# Stepwise Redesign of a Minibinder against Pyruvate Synthase

The target was pyruvate synthase from Chloroflexota, of which the sequence below may be a single domain.

Target sequence: MLNVGRRSNLDTQLPIEVRWHGRGGQGVVTASRILASAALKGGYYLQSLPDFGAERSGAPIAAYTRISETPPIDRGPVYEPDAVIVLDASLIGQVDVETGLTPAGTIIVNTDDPNAPALRRLKLTVGQQLWTVDASQIAVSLIKRNVPNTPILGVFARSVPVLDIDTMSHALEELMSETFPPPIVKANLKALQLGHDNAVKVEVAANV

Starting binder sequence: SDDDEDSEEGDAKVDAAMKYLIRQLVVDPSEVPEKVLDYQREQLREQVKDPEYRKRIYKEAQEYFESKQ

The predicted pose of the binder on its target:
Amino acid sequence: MLNVGRRSNLDTQLPIEVRWHGRGGQGVVTASRILASAALKGGYYLQSLPDFGAERSGAPIAAYTRISETPPIDRGPVYEPDAVIVLDASLIGQVDVETGLTPAGTIIVNTDDPNAPALRRLKLTVGQQLWTVDASQIAVSLIKRNVPNTPILGVFARSVPVLDIDTMSHALEELMSETFPPPIVKANLKALQLGHDNAVKVEVAANV
Amino acid sequence: SDDDEDSEEGDAKVDAAMKYLIRQLVVDPSEVPEKVLDYQREQLREQVKDPEYRKRIYKEAQEYFESKQ
Repeated sequence: MLNVGRRSNLDTQLPIEVRWHGRGGQGVVTASRILASAALKGGYYLQSLPDFGAERSGAPIAAYTRISETPPIDRGPVYEPDAVIVLDASLIGQVDVETGLTPAGTIIVNTDDPNAPALRRLKLTVGQQLWTVDASQIAVSLIKRNVPNTPILGVFARSVPVLDIDTMSHALEELMSETFPPPIVKANLKALQLGHDNAVKVEVAANV
Repeated sequence: SDDDEDSEEGDAKVDAAMKYLIRQLVVDPSEVPEKVLDYQREQLREQVKDPEYRKRIYKEAQEYFESKQ
């Protein structure tokens, strides 16, 4: 029986602490709700901060998600995230989005250019991962609205393997079907999958 | 006061707020292990103790359930 290999990379994966950075109107609350639903369906305990109704248009916002196999004890902001999701690359430099990212942590950025000058402002070290996707273009193309939240969740499912894309898809379909007709839900499911498939892992410079 | 009807109205508002908050996470609660849901309910009950949060959630829950009629 080889249980050691099953958990070789899990010392910092559970609990998984996620910090979100976006602006009001970019779907931070909706995306965090889909992630939360997926975690609950996966049988995990969940904390989310701020609550799911708090979003203001245009202003920078941060949100936090904790996913755990046991009831989380910590109830405050996430200071040492395992994953950071940046829905708006213009926040880089305006907000220290990478602050506290763990040594093996992952940051995901919505950008059309994996070599964008803004990404060079991120103070990343070897061992940390940077992933990008043009979530805005995917959303405009498939959903006809520039709300990048569902494509960027696809990148999360690929880059932070605590919840798979199928679990995320089921949560998305269930929640959105409450409000939207089937063609809109289908477009968002495609956007989630395309974000997953088009995600680009950006090389963090090696010591040279 | 000994007016149980006021107590029942307060309980109904809490019940509606809790149903609303859970619905924002899960459409079908039977798909989630009960111990996980119980933990989630306890966290939400603690949050609803804050008067400013409670006022907002009661308003949102009322609007949500009225829109479903």

Every structure and every statement about binding in this section came from computed models; nothing was measured at the bench.

## 1. Val26Pro and Val27Phe

Both mutations fell in the loop after the binder's helix 2. In the starting design, Val26 packed on the target's Leu40, and Val27 lay against Glu174, Leu175 and Glu178 of a target helix. The variant came out far behind in the prediction, and the working design stayed as it was. The model gave no reliable placement for the new side chains. Phenylalanine is much larger than valine and may have been too bulky for this site, although the proline beside it could equally have been at fault.

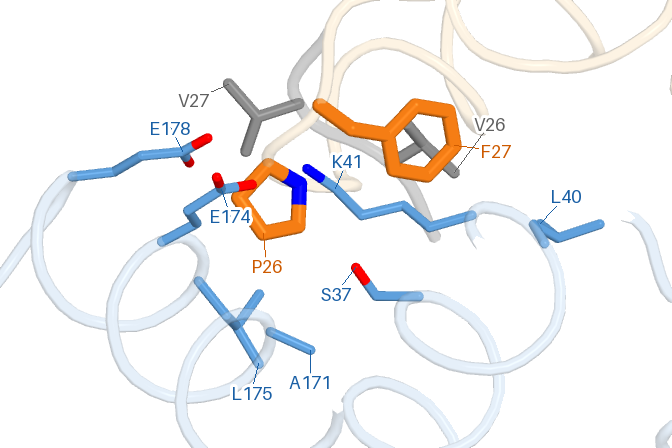
Close-up of Val26Pro and Val27Phe near target residues Leu40, Lys41, Glu174, Leu175 and Glu178, with old side chains in gray, new ones in orange and the target in blue. The close-ups each come from a single predicted structure, whose polar contacts are dashed; the discussion ignores those that don't recur across predictions.

## 2. Leu21Phe, Gln24Met and Glu46Asp

Leu21 and Gln24 sat on helix 2 of the binder, and Glu46 on helix 3. Only Gln24 had a steady target contact, packing on Arg33. With all three mutations, the variant was a poorer predicted binder and was not carried forward. Met24 made only slight contact with the target's Arg33 and Leu175, and Phe21 still had no steady partner. Asp46, by contrast, gained a salt bridge with Arg75. The contacts do not explain why the variant fell behind despite this new charge pair.

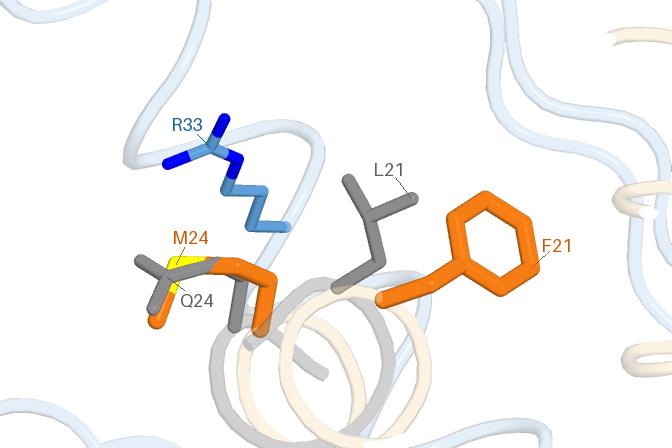
Close-up of Gln24Met and Leu21Phe, with target residue Arg33.

## 3. Val27Ala and Tyr53Leu

This variant returned to the loop at Val27, which still packed on the target's Glu174, Leu175 and Glu178, and paired it with a change on helix 4, where Tyr53 had no steady target contact. In the prediction it came out far behind, leaving the working design unchanged. No dependable contacts could be read for either new residue. Alanine's smaller side chain would probably have covered less of Leu175, but the two mutations were not separated.

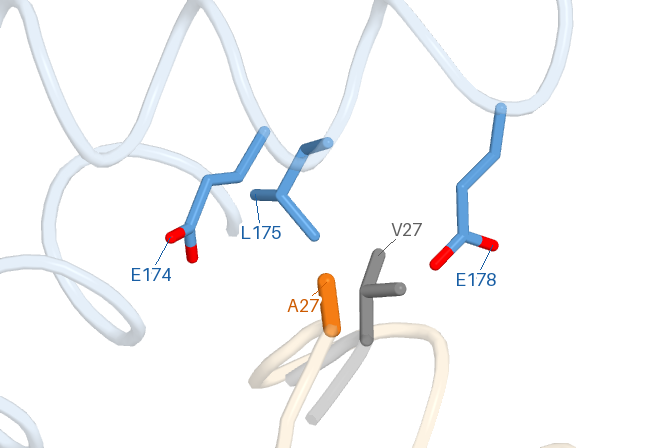
Close-up of Val27Ala, with target residues Glu174, Leu175 and Glu178.

## 4. Leu25Lys, Val27Pro and Glu31Asp

Leu25, on helix 2, packed on the target's Leu40, while its backbone hydrogen-bonded to Ser37. In the loop, Val27 contacted Glu174, Leu175 and Glu178, and Glu31 formed a salt bridge with Lys41 but lay close to the like charge of Glu174. Together, the three mutations made a better predicted binder, which became the working design. Lys25, Pro27 and Asp31 kept the main contacts of the residues they replaced. Nearby, the binder's Val26 now packed on Lys41 and the backbone of Asp28 hydrogen-bonded to it, though Asp28 also came close to Glu174, and Arg23 lost its salt bridge with Glu178. The extra contacts around Lys41 may have helped, but no single mutation can be credited.

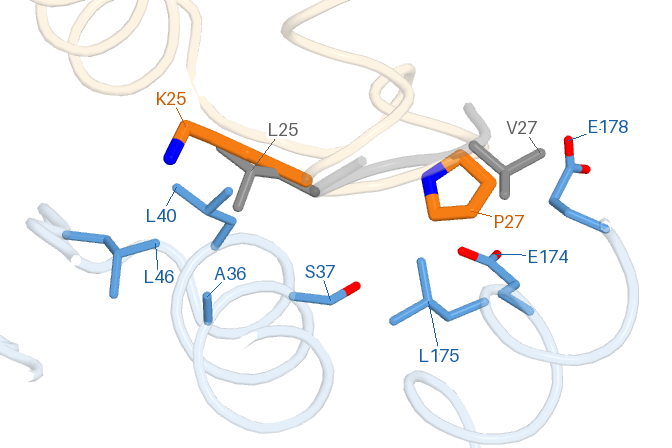
Close-up of Leu25Lys and Val27Pro, with target residues including Ser37, Leu40, Glu174, Leu175 and Glu178.

## 5. Val36Ala and Tyr39Asp

Both residues lay on helix 3. Val36 packed on the target's Tyr44 and Tyr45; Tyr39 packed on Tyr45, Pro71 and Pro72, and its side chain hydrogen-bonded to the backbone of Pro72. The variant was a much poorer predicted binder, and the working design was retained. The new contacts could not be read with confidence. Aspartate replaced an aromatic ring with a small charged group, probably a poor match for a surface of tyrosine and prolines, while Val36Ala also removed hydrophobic bulk.

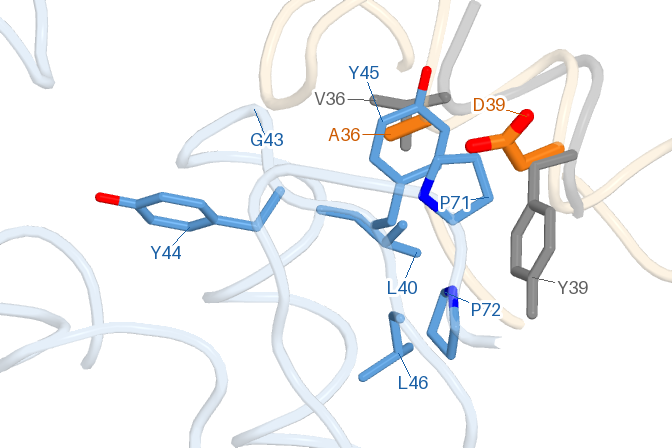
Close-up of Val36Ala and Tyr39Asp laid onto the earlier design's pose, with target residues including Tyr44, Tyr45, Pro71 and Pro72.

## 6. Leu21Phe and Lys35Arg

Leu21 on helix 2 had no steady target contact, and Lys35 on helix 3 only grazed the target's Tyr45. The variant came out ahead in the prediction and was adopted as the working design. Arg35 now packed on Tyr45, whereas Phe21 still had no steady contact. Elsewhere, Lys25 gained packing on Ala36 and Leu46, Tyr39 also reached Leu46, and the backbone of Gln24 lost a hydrogen bond to Arg33. The broader, flat end of arginine may have suited the tyrosine ring better than lysine's, though Phe21 changed at the same time.

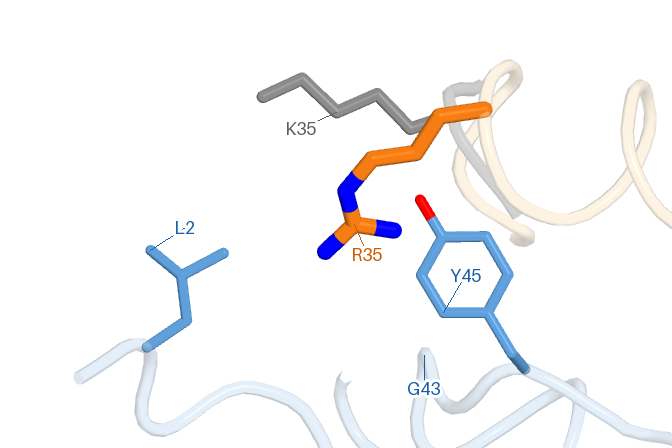
Close-up of Lys35Arg, with target residues Leu2, Gly43 and Tyr45.

## 7. Pro27Arg and Gln40Met

Pro27, in the loop, packed on the target's Glu174, Leu175 and Glu178. Gln40, on helix 3, packed on Leu40, and its side chain hydrogen-bonded to the backbone of Leu46. Changing both left the variant far behind in the prediction, so neither mutation was kept. Arg27 did form a salt bridge with Glu178, but it no longer packed on Glu174 or Leu175. Met40 still packed on Leu40 without the hydrogen bond to Leu46. Lys25 paired with Asp51 but lost its packing on Leu40 and its backbone bond to Ser37. The new charge pairs apparently did not make up for the contacts lost.

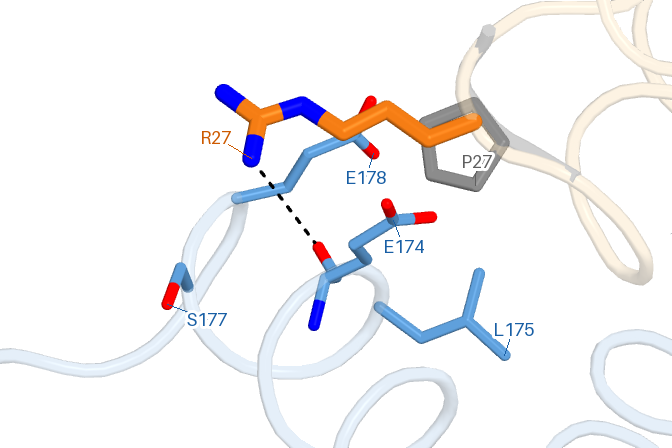
Close-up of Pro27Arg, with target residues Glu174, Leu175, Ser177 and Glu178.

## 8. Arg35Asp and Tyr39Trp

On helix 3, Arg35 packed on the target's Tyr45. Tyr39 packed on Tyr45, Leu46, Pro71 and Pro72, with its side chain hydrogen-bonded to the backbone of Pro72. The variant was a far poorer predicted binder, and the working design did not change. Its new contacts were not clearly resolved. Tryptophan keeps aromatic character but is larger and lacks tyrosine's hydroxyl, which may have cost the polar contact; Arg35Asp, however, reversed a charge in the same variant.

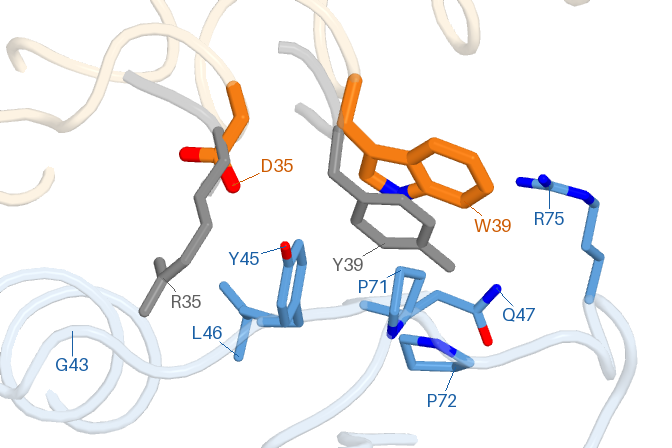
Close-up of Arg35Asp and Tyr39Trp laid onto the earlier design's pose, with target residues including Tyr45, Leu46, Pro71 and Pro72.

## 9. Lys25Met, Pro27Ile and Val36Gln

Lys25 packed on the target's Ala36, Leu40 and Leu46, and its backbone hydrogen-bonded to Ser37. Pro27 covered Glu174, Leu175 and Glu178, while Val36 lay against Tyr44 and Tyr45. With all three replaced, the variant came out far behind in the prediction and was set aside. The model offered no trustworthy view of the new contacts. Glutamine put a polar group where valine had packed on two tyrosines, a likely handicap, but the other two mutations may have mattered as much.

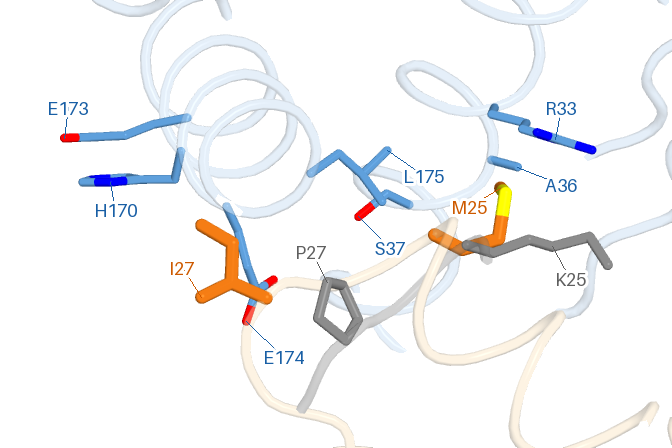
Close-up of Lys25Met and Pro27Ile laid onto the earlier design's pose, with target residues including Ala36, Ser37, Glu174 and Leu175.

## 10. Asp28Tyr and Pro33Lys

Both positions were in the loop. The backbone of Asp28 hydrogen-bonded to the target's Lys41, while its side chain lay close to the like charge of Glu174. Pro33 packed on Gly43. Although the first mutation removed an unfavorable charge, the variant was a much poorer predicted binder, and the working design stood. The new side chains had no dependable placement. Tyrosine is far bulkier than aspartate and may not have fitted here, but the effect of Pro33Lys cannot be separated from it.

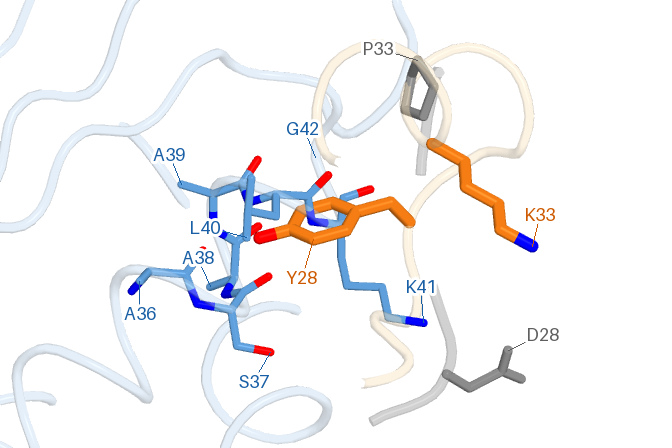
Close-up of Asp28Tyr and Pro33Lys laid onto the earlier design's pose, with target residues including Leu40, Lys41 and Gly42.

## 11. Gln24Met and Gln43Leu

Gln24, on helix 2, made slight contact with the target's Arg33 and Leu175. Gln43, on helix 3, hydrogen-bonded to Gln47 and Arg75. The variant was a better predicted binder and became the working design. Met24 now packed on Asp51, and Leu43 packed on Gln47 and Arg75 in place of the hydrogen bonds. The binder's Tyr53 also gained packing on Asp51, while Lys25 and Tyr39 lost contact with Leu46, and Val36 with Tyr45. Leucine may have packed well against the carbon-rich parts of Gln47 and Arg75, but the gain belongs to the pair of mutations.

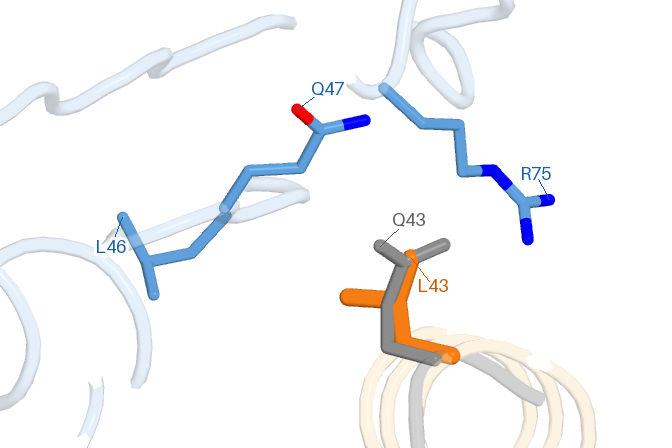
Close-up of Gln43Leu, with target residues Leu46, Gln47 and Arg75.

## 12. Val26Leu, Gln40Tyr and Gln47Ala

Val26, in the loop, packed on the target's Leu40 and Lys41. On helix 3, Gln40 packed on Leu40 and hydrogen-bonded through its side chain to the backbone of Leu46, while Gln47 had only light contact with Leu49 and Asp51. The variant came out far behind in the prediction, and none of its mutations was carried forward. Their contacts remained unclear. Tyrosine is considerably larger than glutamine and may have crowded the site beside Leu40, though this was not tested alone.

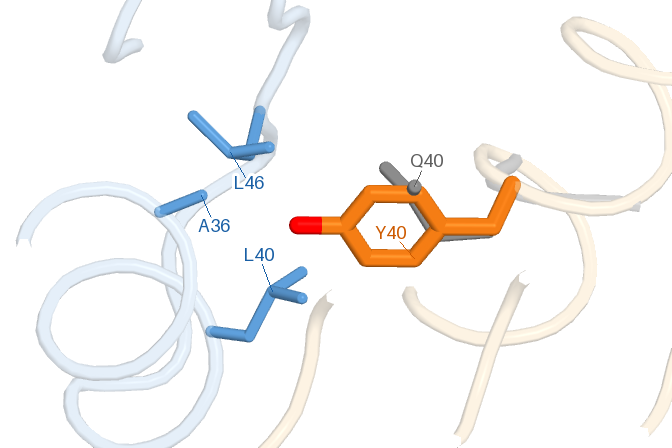
Close-up of Gln40Tyr laid onto the earlier design's pose, with target residues Ala36, Leu40 and Leu46.

## 13. Lys25Ser and Gln47His

Lys25, on helix 2, packed on the target's Ala36 and Leu40, with its backbone hydrogen-bonded to Ser37. Gln47, on helix 3, lightly touched Leu49 and Asp51. Replacing both gave a far poorer predicted binder, and the working design was kept. No clear contacts emerged for Ser25 or His47. Serine is probably too short to cover Ala36 and Leu40 as lysine's long chain did, with the caveat that His47 was also present.

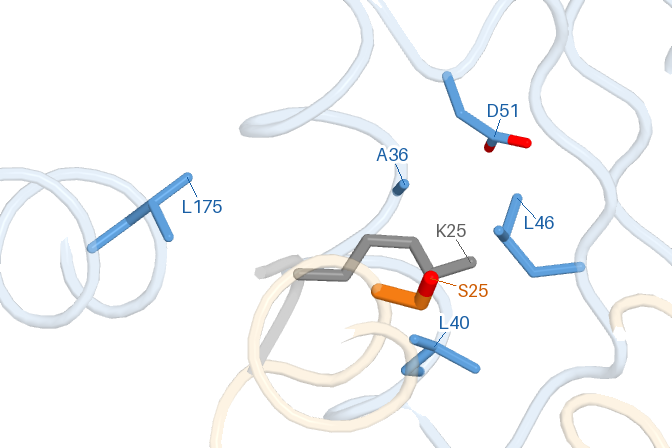
Close-up of Lys25Ser laid onto the earlier design's pose, with target residues including Ala36, Leu40 and Asp51.

## 14. Lys25Asn, Asp28Phe and Glu60Asp

Lys25 again began with packing on the target's Ala36 and Leu40 and a backbone hydrogen bond to Ser37. The backbone of Asp28 hydrogen-bonded to Lys41 and Glu174, although its side chain sat near Glu174's like charge. On helix 4, Glu60 packed on Phe52. This variant, too, came out far behind in the prediction, and the working design was unchanged. The modelled contacts of the new residues were too uncertain to interpret. Asparagine is shorter than lysine and phenylalanine much bulkier than aspartate, so either could have disturbed the fit.

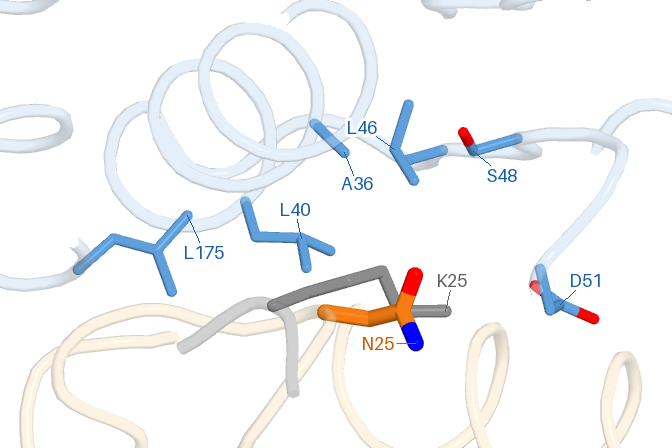
Close-up of Lys25Asn laid onto the earlier design's pose, with target residues including Ala36, Leu40 and Leu175.

## 15. Phe21His and Arg35Asp

Phe21, on helix 2, had slight contact with the target's Asp51, and Arg35, on helix 3, packed on Tyr45. The variant was a much poorer predicted binder and was not adopted. Neither new residue could be placed reliably. Aspartate is shorter than arginine and oppositely charged, so it probably could not replace the packing on Tyr45; His21 may also have contributed.

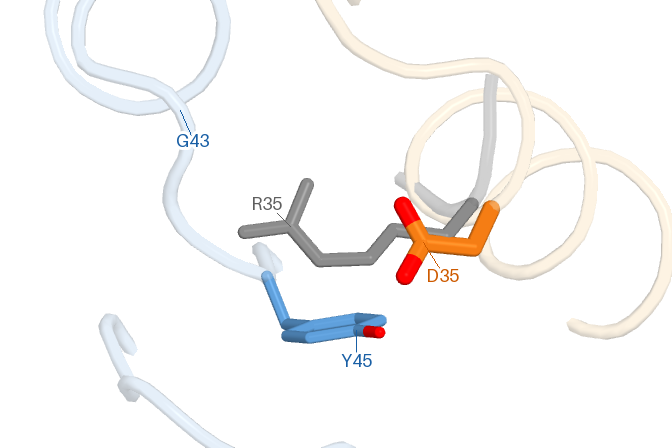
Close-up of Arg35Asp laid onto the earlier design's pose, with target residues Gly43 and Tyr45.

## The Final Design

The best design overall was the one adopted with Gln24Met and Gln43Leu. It was a far better predicted binder than the starting design.

Final binder sequence: SDDDEDSEEGDAKVDAAMKYFIRMKVPDPSDVPERVLDYQRELLREQVKDPEYRKRIYKEAQEYFESKQ

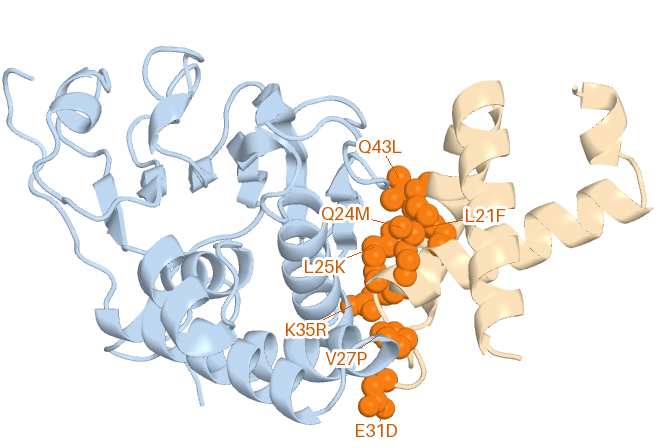
The whole final complex, with the target in pale blue, the binder in pale orange and the side chains that differ from the start as orange spheres.

## What This Target Wants from a Binder

The predictions favored a mostly hydrophobic contact surface, supported by a few well-placed polar contacts. On binder helix 3, position 39 favored tyrosine, which packed on the target's Tyr45, Pro71 and Pro72 and hydrogen-bonded to the Pro72 backbone. Variants with aspartate or tryptophan there fell far behind. Position 36 favored valine over alanine or glutamine, and position 40 favored glutamine, which combined packing on Leu40 with a hydrogen bond to the Leu46 backbone. Arginine suited position 35, beside Tyr45; aspartate fared badly there with two different partners. Leucine at position 43 packed on Gln47 and Arg75.

On helix 2, position 25 favored a long lysine over methionine, serine or asparagine. In the loop, proline at position 27 accompanied a gain, while phenylalanine, alanine, arginine and isoleucine all appeared in variants that fell far behind. The loop also favored keeping Val26, Asp28 and Pro33, with bulky aromatics at position 28 best avoided. On helix 4, Tyr53 contacted Asp51 and Phe52, and Lys68 formed a salt bridge with Glu178.

A new salt bridge was no guarantee of a better prediction: those gained by Asp46 and Arg27 came in variants that ranked lower. Because every variant combined mutations, these preferences describe what the models favored together, not the proven effect of any one residue.